Side-chain preferences of a minibinder against outer envelope pore protein 21

The binder covers a surface of β-strands and adjoining loops on chloroplastic outer envelope pore protein 21. The first helix of this 63-residue minibinder lies against mixed charged and aromatic residues, while the other two cover a largely nonpolar patch, a polar loop and both ends of the target chain. Every structure and binding outcome described here is computed, not measured.

Target sequence: METSLRYGGDSKALKIHAKEKLRIDTNTFFQVRGGLDTKTGQPSSGSALIRHFYPNFSATLGVGVRYDKQDSVGVRYAKNDKLRYTVLAKKTFPVTNDGLVNFKIKGGCDVDQDFKEWKSRGGAEFSWNVFNFQKDQDVRLRIGYEAFEQVPYLQIRENNWTFNADYKGRWNVRYDL

Starting binder: GLSPARRRRAERRAERARRLSRQQRRIIYALLRQLRRKYRSGQASPKFVAFFIYFLRRRLAES

Backbone model:
Amino acid sequence: METSLRYGGDSKALKIHAKEKLRIDTNTFFQVRGGLDTKTGQPSSGSALIRHFYPNFSATLGVGVRYDKQDSVGVRYAKNDKLRYTVLAKKTFPVTNDGLVNFKIKGGCDVDQDFKEWKSRGGAEFSWNVFNFQKDQDVRLRIGYEAFEQVPYLQIRENNWTFNADYKGRWNVRYDL
Amino acid sequence: GLSPARRRRAERRAERARRLSRQQRRIIYALLRQLRRKYRSGQASPKFVAFFIYFLRRRLAES
Repeated sequence: METSLRYGGDSKALKIHAKEKLRIDTNTFFQVRGGLDTKTGQPSSGSALIRHFYPNFSATLGVGVRYDKQDSVGVRYAKNDKLRYTVLAKKTFPVTNDGLVNFKIKGGCDVDQDFKEWKSRGGAEFSWNVFNFQKDQDVRLRIGYEAFEQVPYLQIRENNWTFNADYKGRWNVRYDL
Repeated sequence: GLSPARRRRAERRAERARRLSRQQRRIIYALLRQLRRKYRSGQASPKFVAFFIYFLRRRLAES
């Protein structure tokens, strides 16, 4: 189980986020997420996904439902004020032999439950991971491009802190509990 | 498959995740007070708030 605090520029509200991953088999997981706006006590996000990992291709597929009112950045950006069906796919290409520098292609689609409307998302993302063993400092830099909105985005992580921002001025900060 | 470097990084992240710092504990206690007030006042989604009270208490117990 993972818990975190989140704050973003759109909502300007402190939120609590929780995630559980349940292994169904070696390469298949059931993943549930929820977010609570601490100002209003109302749900801010939620999802339930079945995800399958294809190790031979370094790829992942996922299907399920998701709901997210505010503060998404990057390929995950899509305001969903209602619960939608979602499909996602990801493929990872190592750049370095240790995989600490890697490149990803990501895609997804959120479909209204009546199948009348949908939102596509996708892009590419470069990740650079550095670990300073002496200071126990784990740093990650990600730079990406969301192709449907044509928006570059950035993530910086240092240990428990994560900062996300994009070129349209959307941002959020996360602190892992 | 993980490389040795990625494996060591993952192990340190897992160790950090198993332990709560003093500051993290203070934050969780403060959040629990706030959520309990919202649950009692009825101004929120009571079932959803109760889930988060449960999750935070579980996080404290697992540390």

Each trial mutates the template, meaning the best binder so far.

(1) A5R and R59F replace an alanine grazing target D98 and L100 and an arginine hydrogen-bonded to the backbone of target L177. Our model suggests that the pair severely hinders recognition. No reliable pose emerges, so losing that bond is only a possible cause.

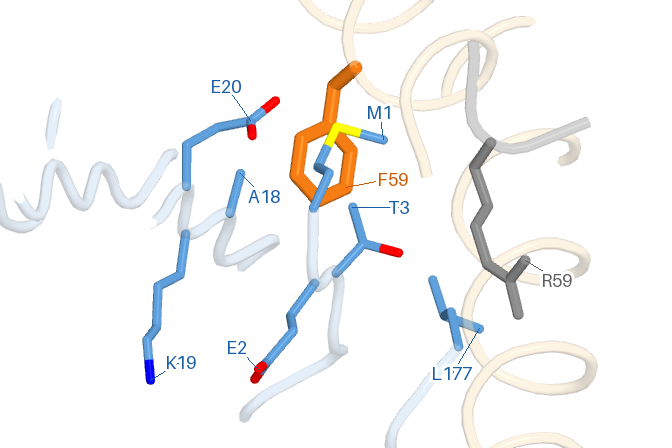
R59F overlaid on the template pose near target M1, T3 and L177, with the old side chain gray, the new orange and target residues blue. In every panel, a dashed line is a polar contact in that particular model; only those that persist from model to model count as bonds in the text.

(2) R6L and A44G alter an arginine resting on target D98, G99 and L100 and a loop alanine against target G41. The variant is predicted to associate far more readily and becomes the template. Leucine retains target G99 and L100, while glycine only skims the T40–Q42 loop. A nonpolar partner for target L100 or extra room at the loop may help.

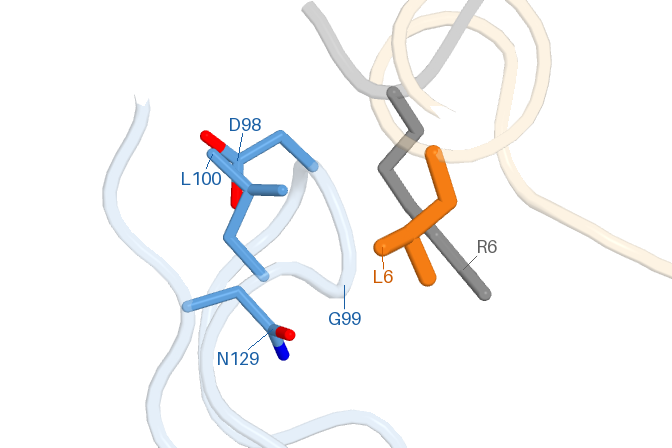
R6L beside target D98, G99 and L100.

(3) I28M and Q43H change residues that respectively contact target L177 and brush T40. The computed verdict is strongly unfavorable. Both contacts persist, but binder I27 leaves target Y175 and L177, and binder Q34 loses its bond to target T38, suggesting that helix 2 sits less well.

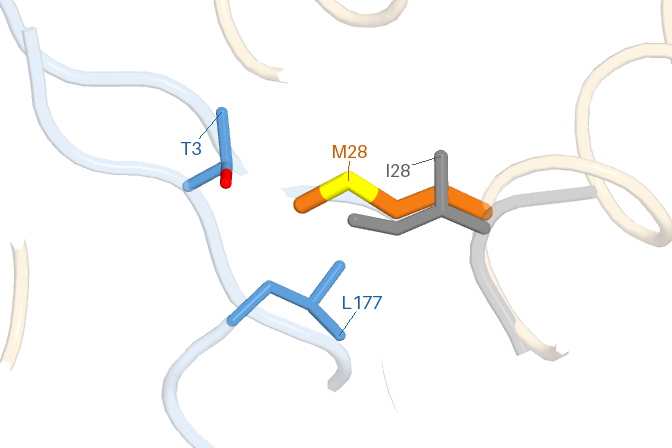
I28M near target T3 and L177.

(4) R12E and F52W replace an arginine against target F131 and F133 and a phenylalanine covering target I16, H17 and G34–L36. The variant is a worse predicted binder than the template. Tryptophan adds target A18, but glutamate finds no lasting partner, perhaps because target D136 and D138 repel it.

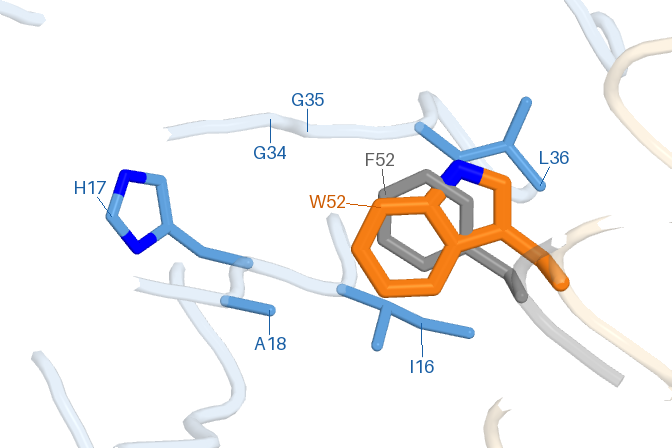
F52W over target I16–A18 and G34–L36.

(5) S3R and S45D replace serines hydrogen-bonded to the backbones of target D98 and G41, respectively. The variant roughly keeps its predicted affinity, and the template stays. Arginine lies against target D98 and G99 without the bond. Aspartate preserves the link to target G41, which uses only backbone atoms and may therefore tolerate substitution.

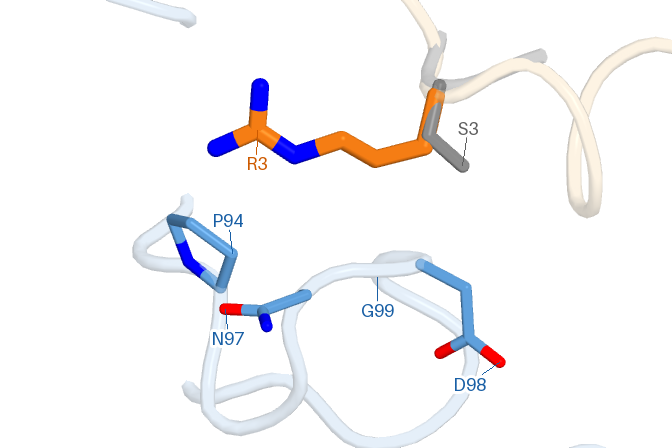
S3R near target N97, D98 and G99.

(6) I27T and L31M alter an isoleucine on target Y175 and L177 and a leucine on target L5 and I16. Modelling suggests that they hinder recognition. Threonine trades target Y175 for L5, and methionine adds L14. A smaller, polar residue at position 27 may suit this hydrophobic patch poorly.

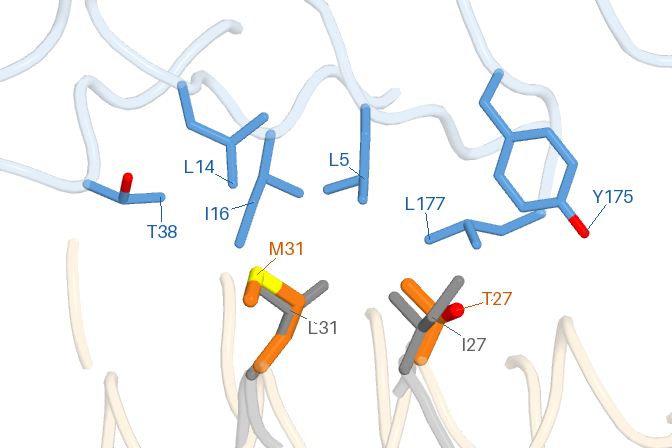
I27T and L31M among target L5, L14, I16, Y175 and L177.

(7) L6V and L20H replace one leucine touching target G99 and L100 and another grazing L177. The variant is expected to associate less readily. Valine makes no stable contact, and histidine merely brushes target N160. Binder S3, A5 and R9 also lose contacts, suggesting a loosened start to helix 1.

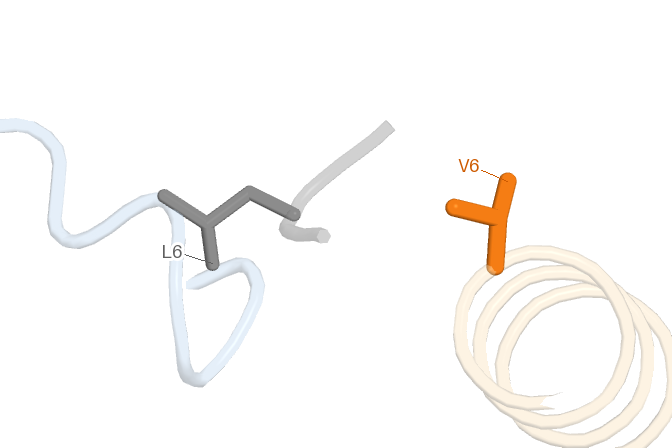
L6V, with the template overlaid on the variant's pose.

(8) S3R and G44H change the serine bonded to target D98 and the glycine skimming T40–Q42. The predicted effect is strongly unfavorable. Arginine still touches target D98, and histidine bonds to the T40 backbone, but binder Q34 and K38 lose bonds to that loop. Since trial 5 tolerates S3R, the bulky histidine is the likelier cause.

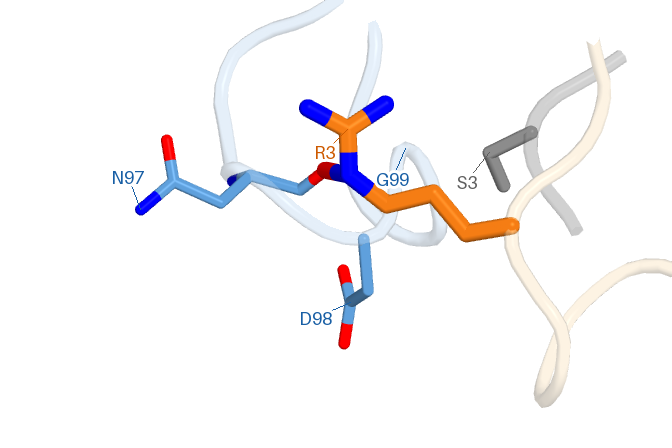
S3R near target N97–G99, with the template overlaid on the variant's pose.

(9) S3K and Q34T replace residues bonded to the backbones of target D98 and T38, respectively. The variant is modelled as about as good a binder as the template, which stays. Lysine meets target N97, and threonine scarcely reaches T38, so neither bond appears essential.

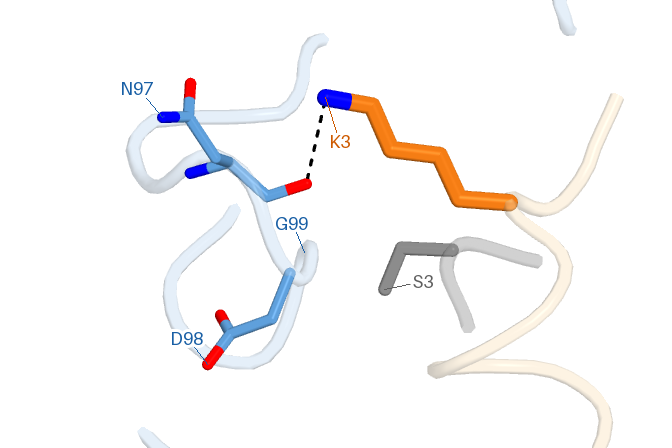
S3K beside target N97, D98 and G99.

(10) I27K and L35M alter the isoleucine on target Y175 and L177 and a leucine on target I16 and L36. The variant loses predicted affinity. Lysine retains only target Y175, while methionine exchanges L36 for T38. Reduced contact with the two target leucines is a plausible reason.

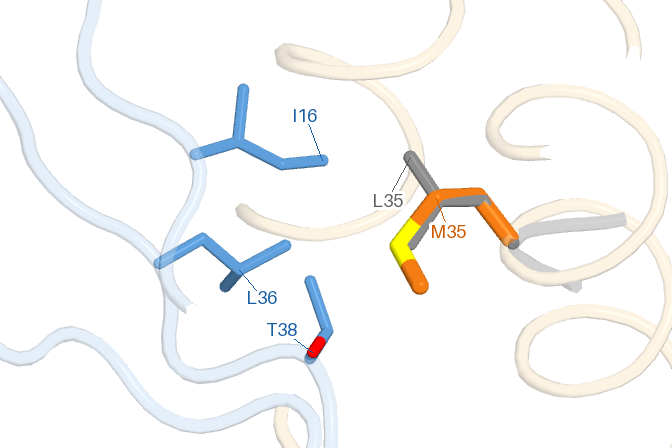
L35M near target I16, L36 and T38.

(11) L6A and R9L replace the leucine on target G99 and L100 and an arginine that bonds to target N129 and pairs with D138, close to R157. Our model suggests enhanced recognition, and the variant becomes the template. Alanine makes only glancing contact, binder L9 rests on target N129 and F131, and binder R13 takes over the hydrogen bond. Nonpolar packing and less charge repulsion may outweigh the lost salt bridge.

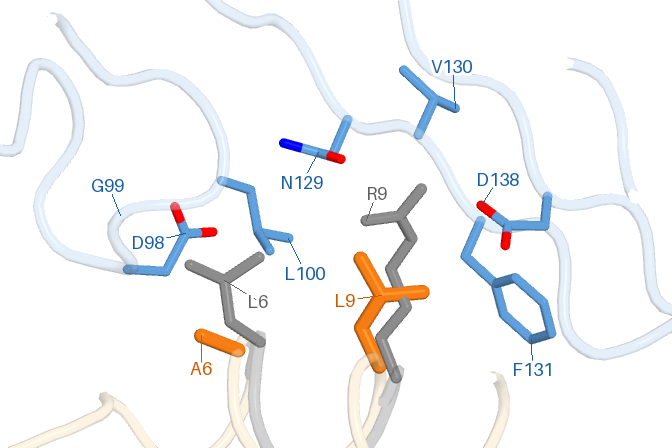
L6A and R9L near target L100, N129, F131 and D138.

(12) G44E and R58A change the loop glycine beside target T40–Q42 and an arginine that touches target M1 and pairs with E20. Association is predicted to be weaker. Glutamate bonds to target Q42 and alanine retains M1, but the salt bridge disappears, as does the bond between binder S45 and target G41. Either loss could matter.

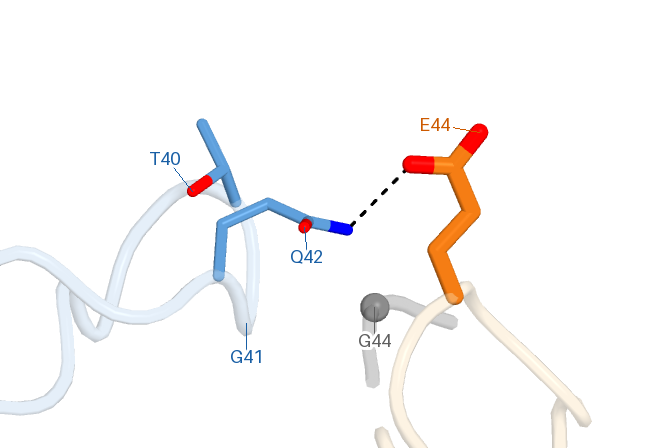
G44E beside target T40, G41 and Q42.

(13) G44H and F55Y alter the same glycine and a phenylalanine on target M1 and A18. The computed verdict is strongly unfavorable. Histidine contacts target Q42, and tyrosine adds hydrogen bonds to target E20 and the E2 and K19 backbones. These gains do not explain the decline, although trial 8 also casts suspicion on histidine here.

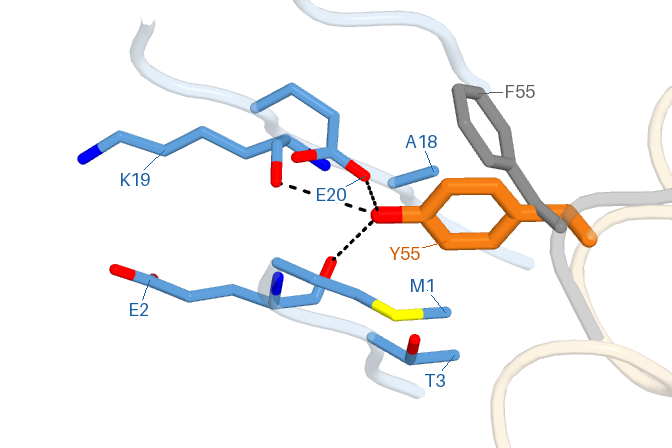
F55Y among target M1–T3 and A18–E20.

(14) L20V and Q34S shorten a leucine grazing target L177 and the glutamine bonded to target T38. The variant is a worse predicted binder. Valine has no persistent contact, and serine loses the bond. Because trial 9 tolerates that loss, the valine or lost contacts at binder L35 and K38 may matter more.

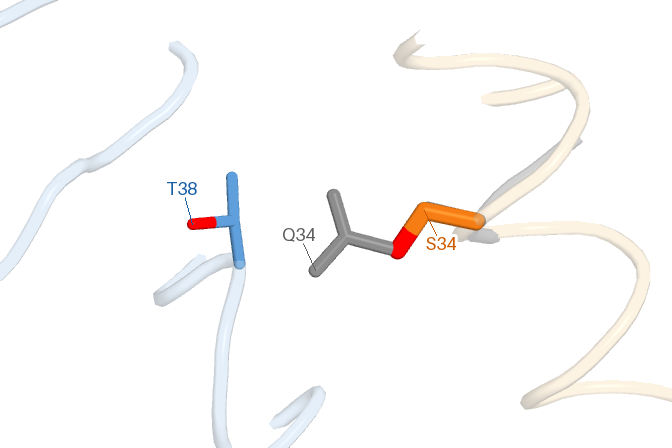
Q34S beside target T38.

(15) F52W and R59L replace the phenylalanine spanning the target's I16 and L36 strands and the arginine bonded to target L177. Predicted affinity falls sharply. Tryptophan covers the same strands, while leucine touches target T3 instead of L177. Both positions also change in earlier unfavorable pairs, so added bulk and the lost bond remain candidate causes.

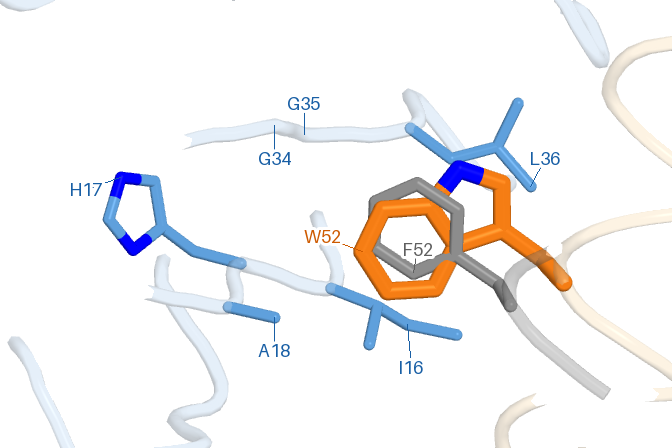
F52W against target I16–A18 and G34–L36.

(16) L9R and Q23L change the leucine on target N129 and F131 and a glutamine brushing target Y175. Modelling indicates poorer recognition. Binder L23 remains peripheral, and arginine regains its salt bridge to target D138 but sits near target R140 and R157. This mirrors trial 11 and supports a cost from like charges.

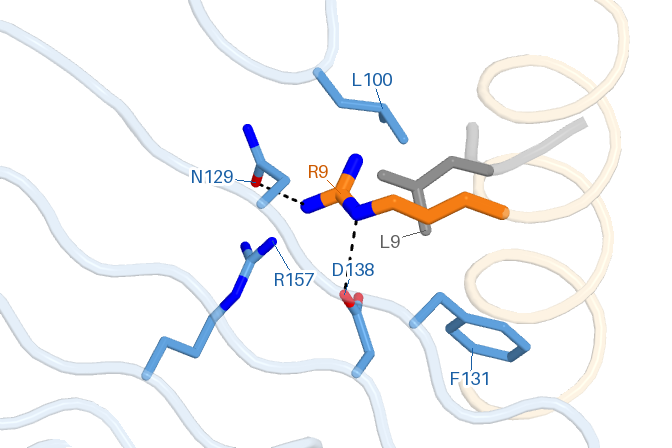
L9R near target N129, F131, D138 and R157.

(17) R13F and F55N replace an arginine bonded to target N129 and D138 and the phenylalanine on target M1 and A18. The variant is predicted to associate far less readily. It cannot be placed with confidence, so the loss of the arginine's polar bonds is only a tentative explanation.

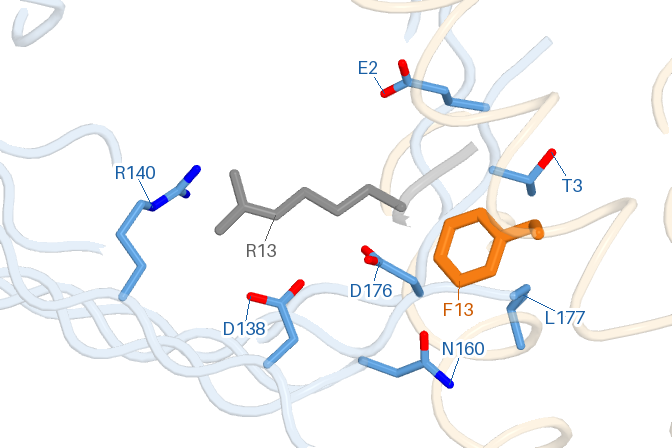
R13F overlaid on the template pose, with target D138, R140 and N160.

(18) R12Y and F55A alter an arginine that touches target F131 and pairs with D136, and the phenylalanine on target M1 and A18. The computed verdict is favorable, and the variant becomes the template. Tyrosine lies against target F133, D136 and D138 and hydrogen-bonds to D136, while alanine retains M1. A ring bearing a hydroxyl plausibly suits this aromatic, acidic patch, though neither mutation is tested alone.

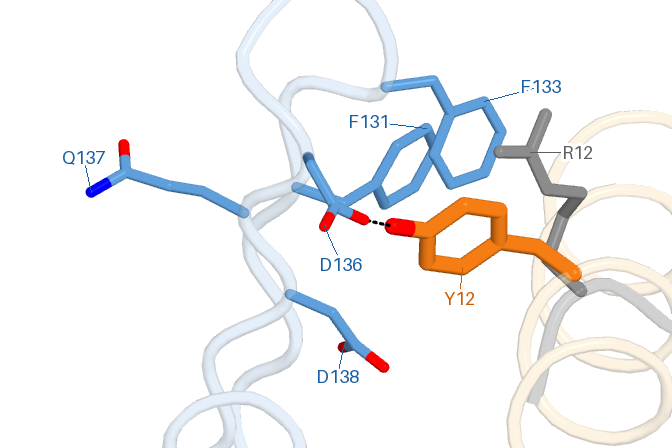
R12Y among target F131, F133, D136 and D138.

(19) K38M and F52M replace a lysine bonded to the backbones of target T38 and K39 and the phenylalanine covering target I16–A18 and G34–L36. Predicted binding is about as good as that of the template, which stays. Binder M38 touches target T38 and G41, and binder M52 covers most of the original patch, suggesting that flexible nonpolar packing can substitute.

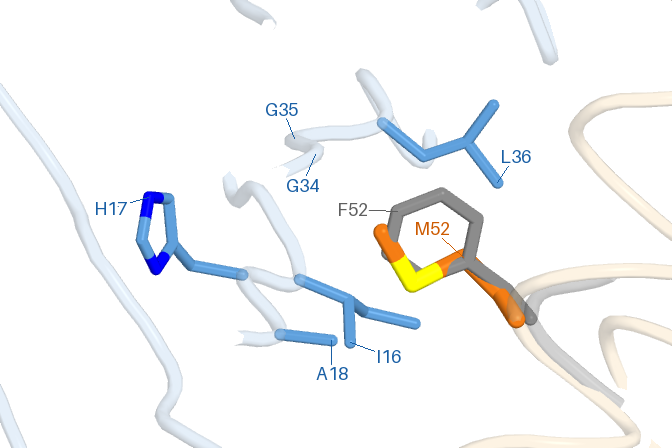
F52M over target I16–A18 and G34–L36.

The best design is that of trial 18. It carries R6A, R9L, R12Y, A44G and F55A relative to the start, has a confidently modelled interface, and is predicted to bind far better.

Final binder: GLSPAARRLAEYRAERARRLSRQQRRIIYALLRQLRRKYRSGQGSPKFVAFFIYALRRRLAES

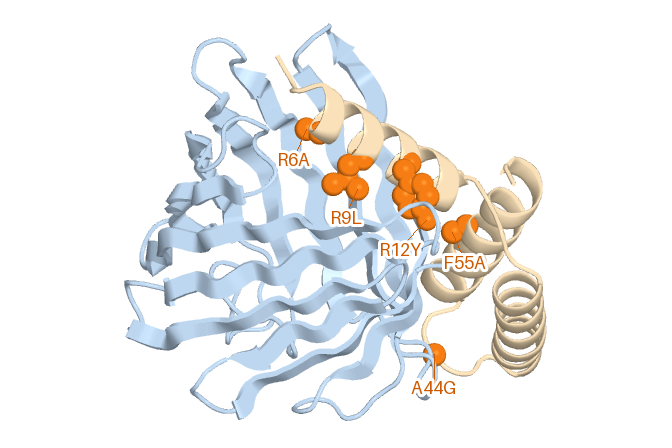
The final complex, with the target pale blue, the binder pale orange and side chains that differ from the start as orange spheres.

On helix 1, the predictions favor leucine at binder position 9 against target F131, tyrosine at 12 beside target F133 and D136, and retained arginines at 13 and 16 pairing with target D138. On the other helices, they favor hydrophobic residues at 27, 28, 31 and 35 over target L5, I16, Y175 and L177, and phenylalanine or methionine at 52. They also favor glycine at loop position 44 and keeping the arginines at 58 and 59 that reach target E20 and L177. Binder positions 3, 38 and 45 tolerate some change, and 6 and 55 can be as small as alanine.

Because the mutations come in pairs, these preferences are inferences. With that limit, the predictions argue against bulky residues at binder position 44, arginine at 9, glutamate at 12, polar residues at 27 and tryptophan at 52, even where such changes add contacts.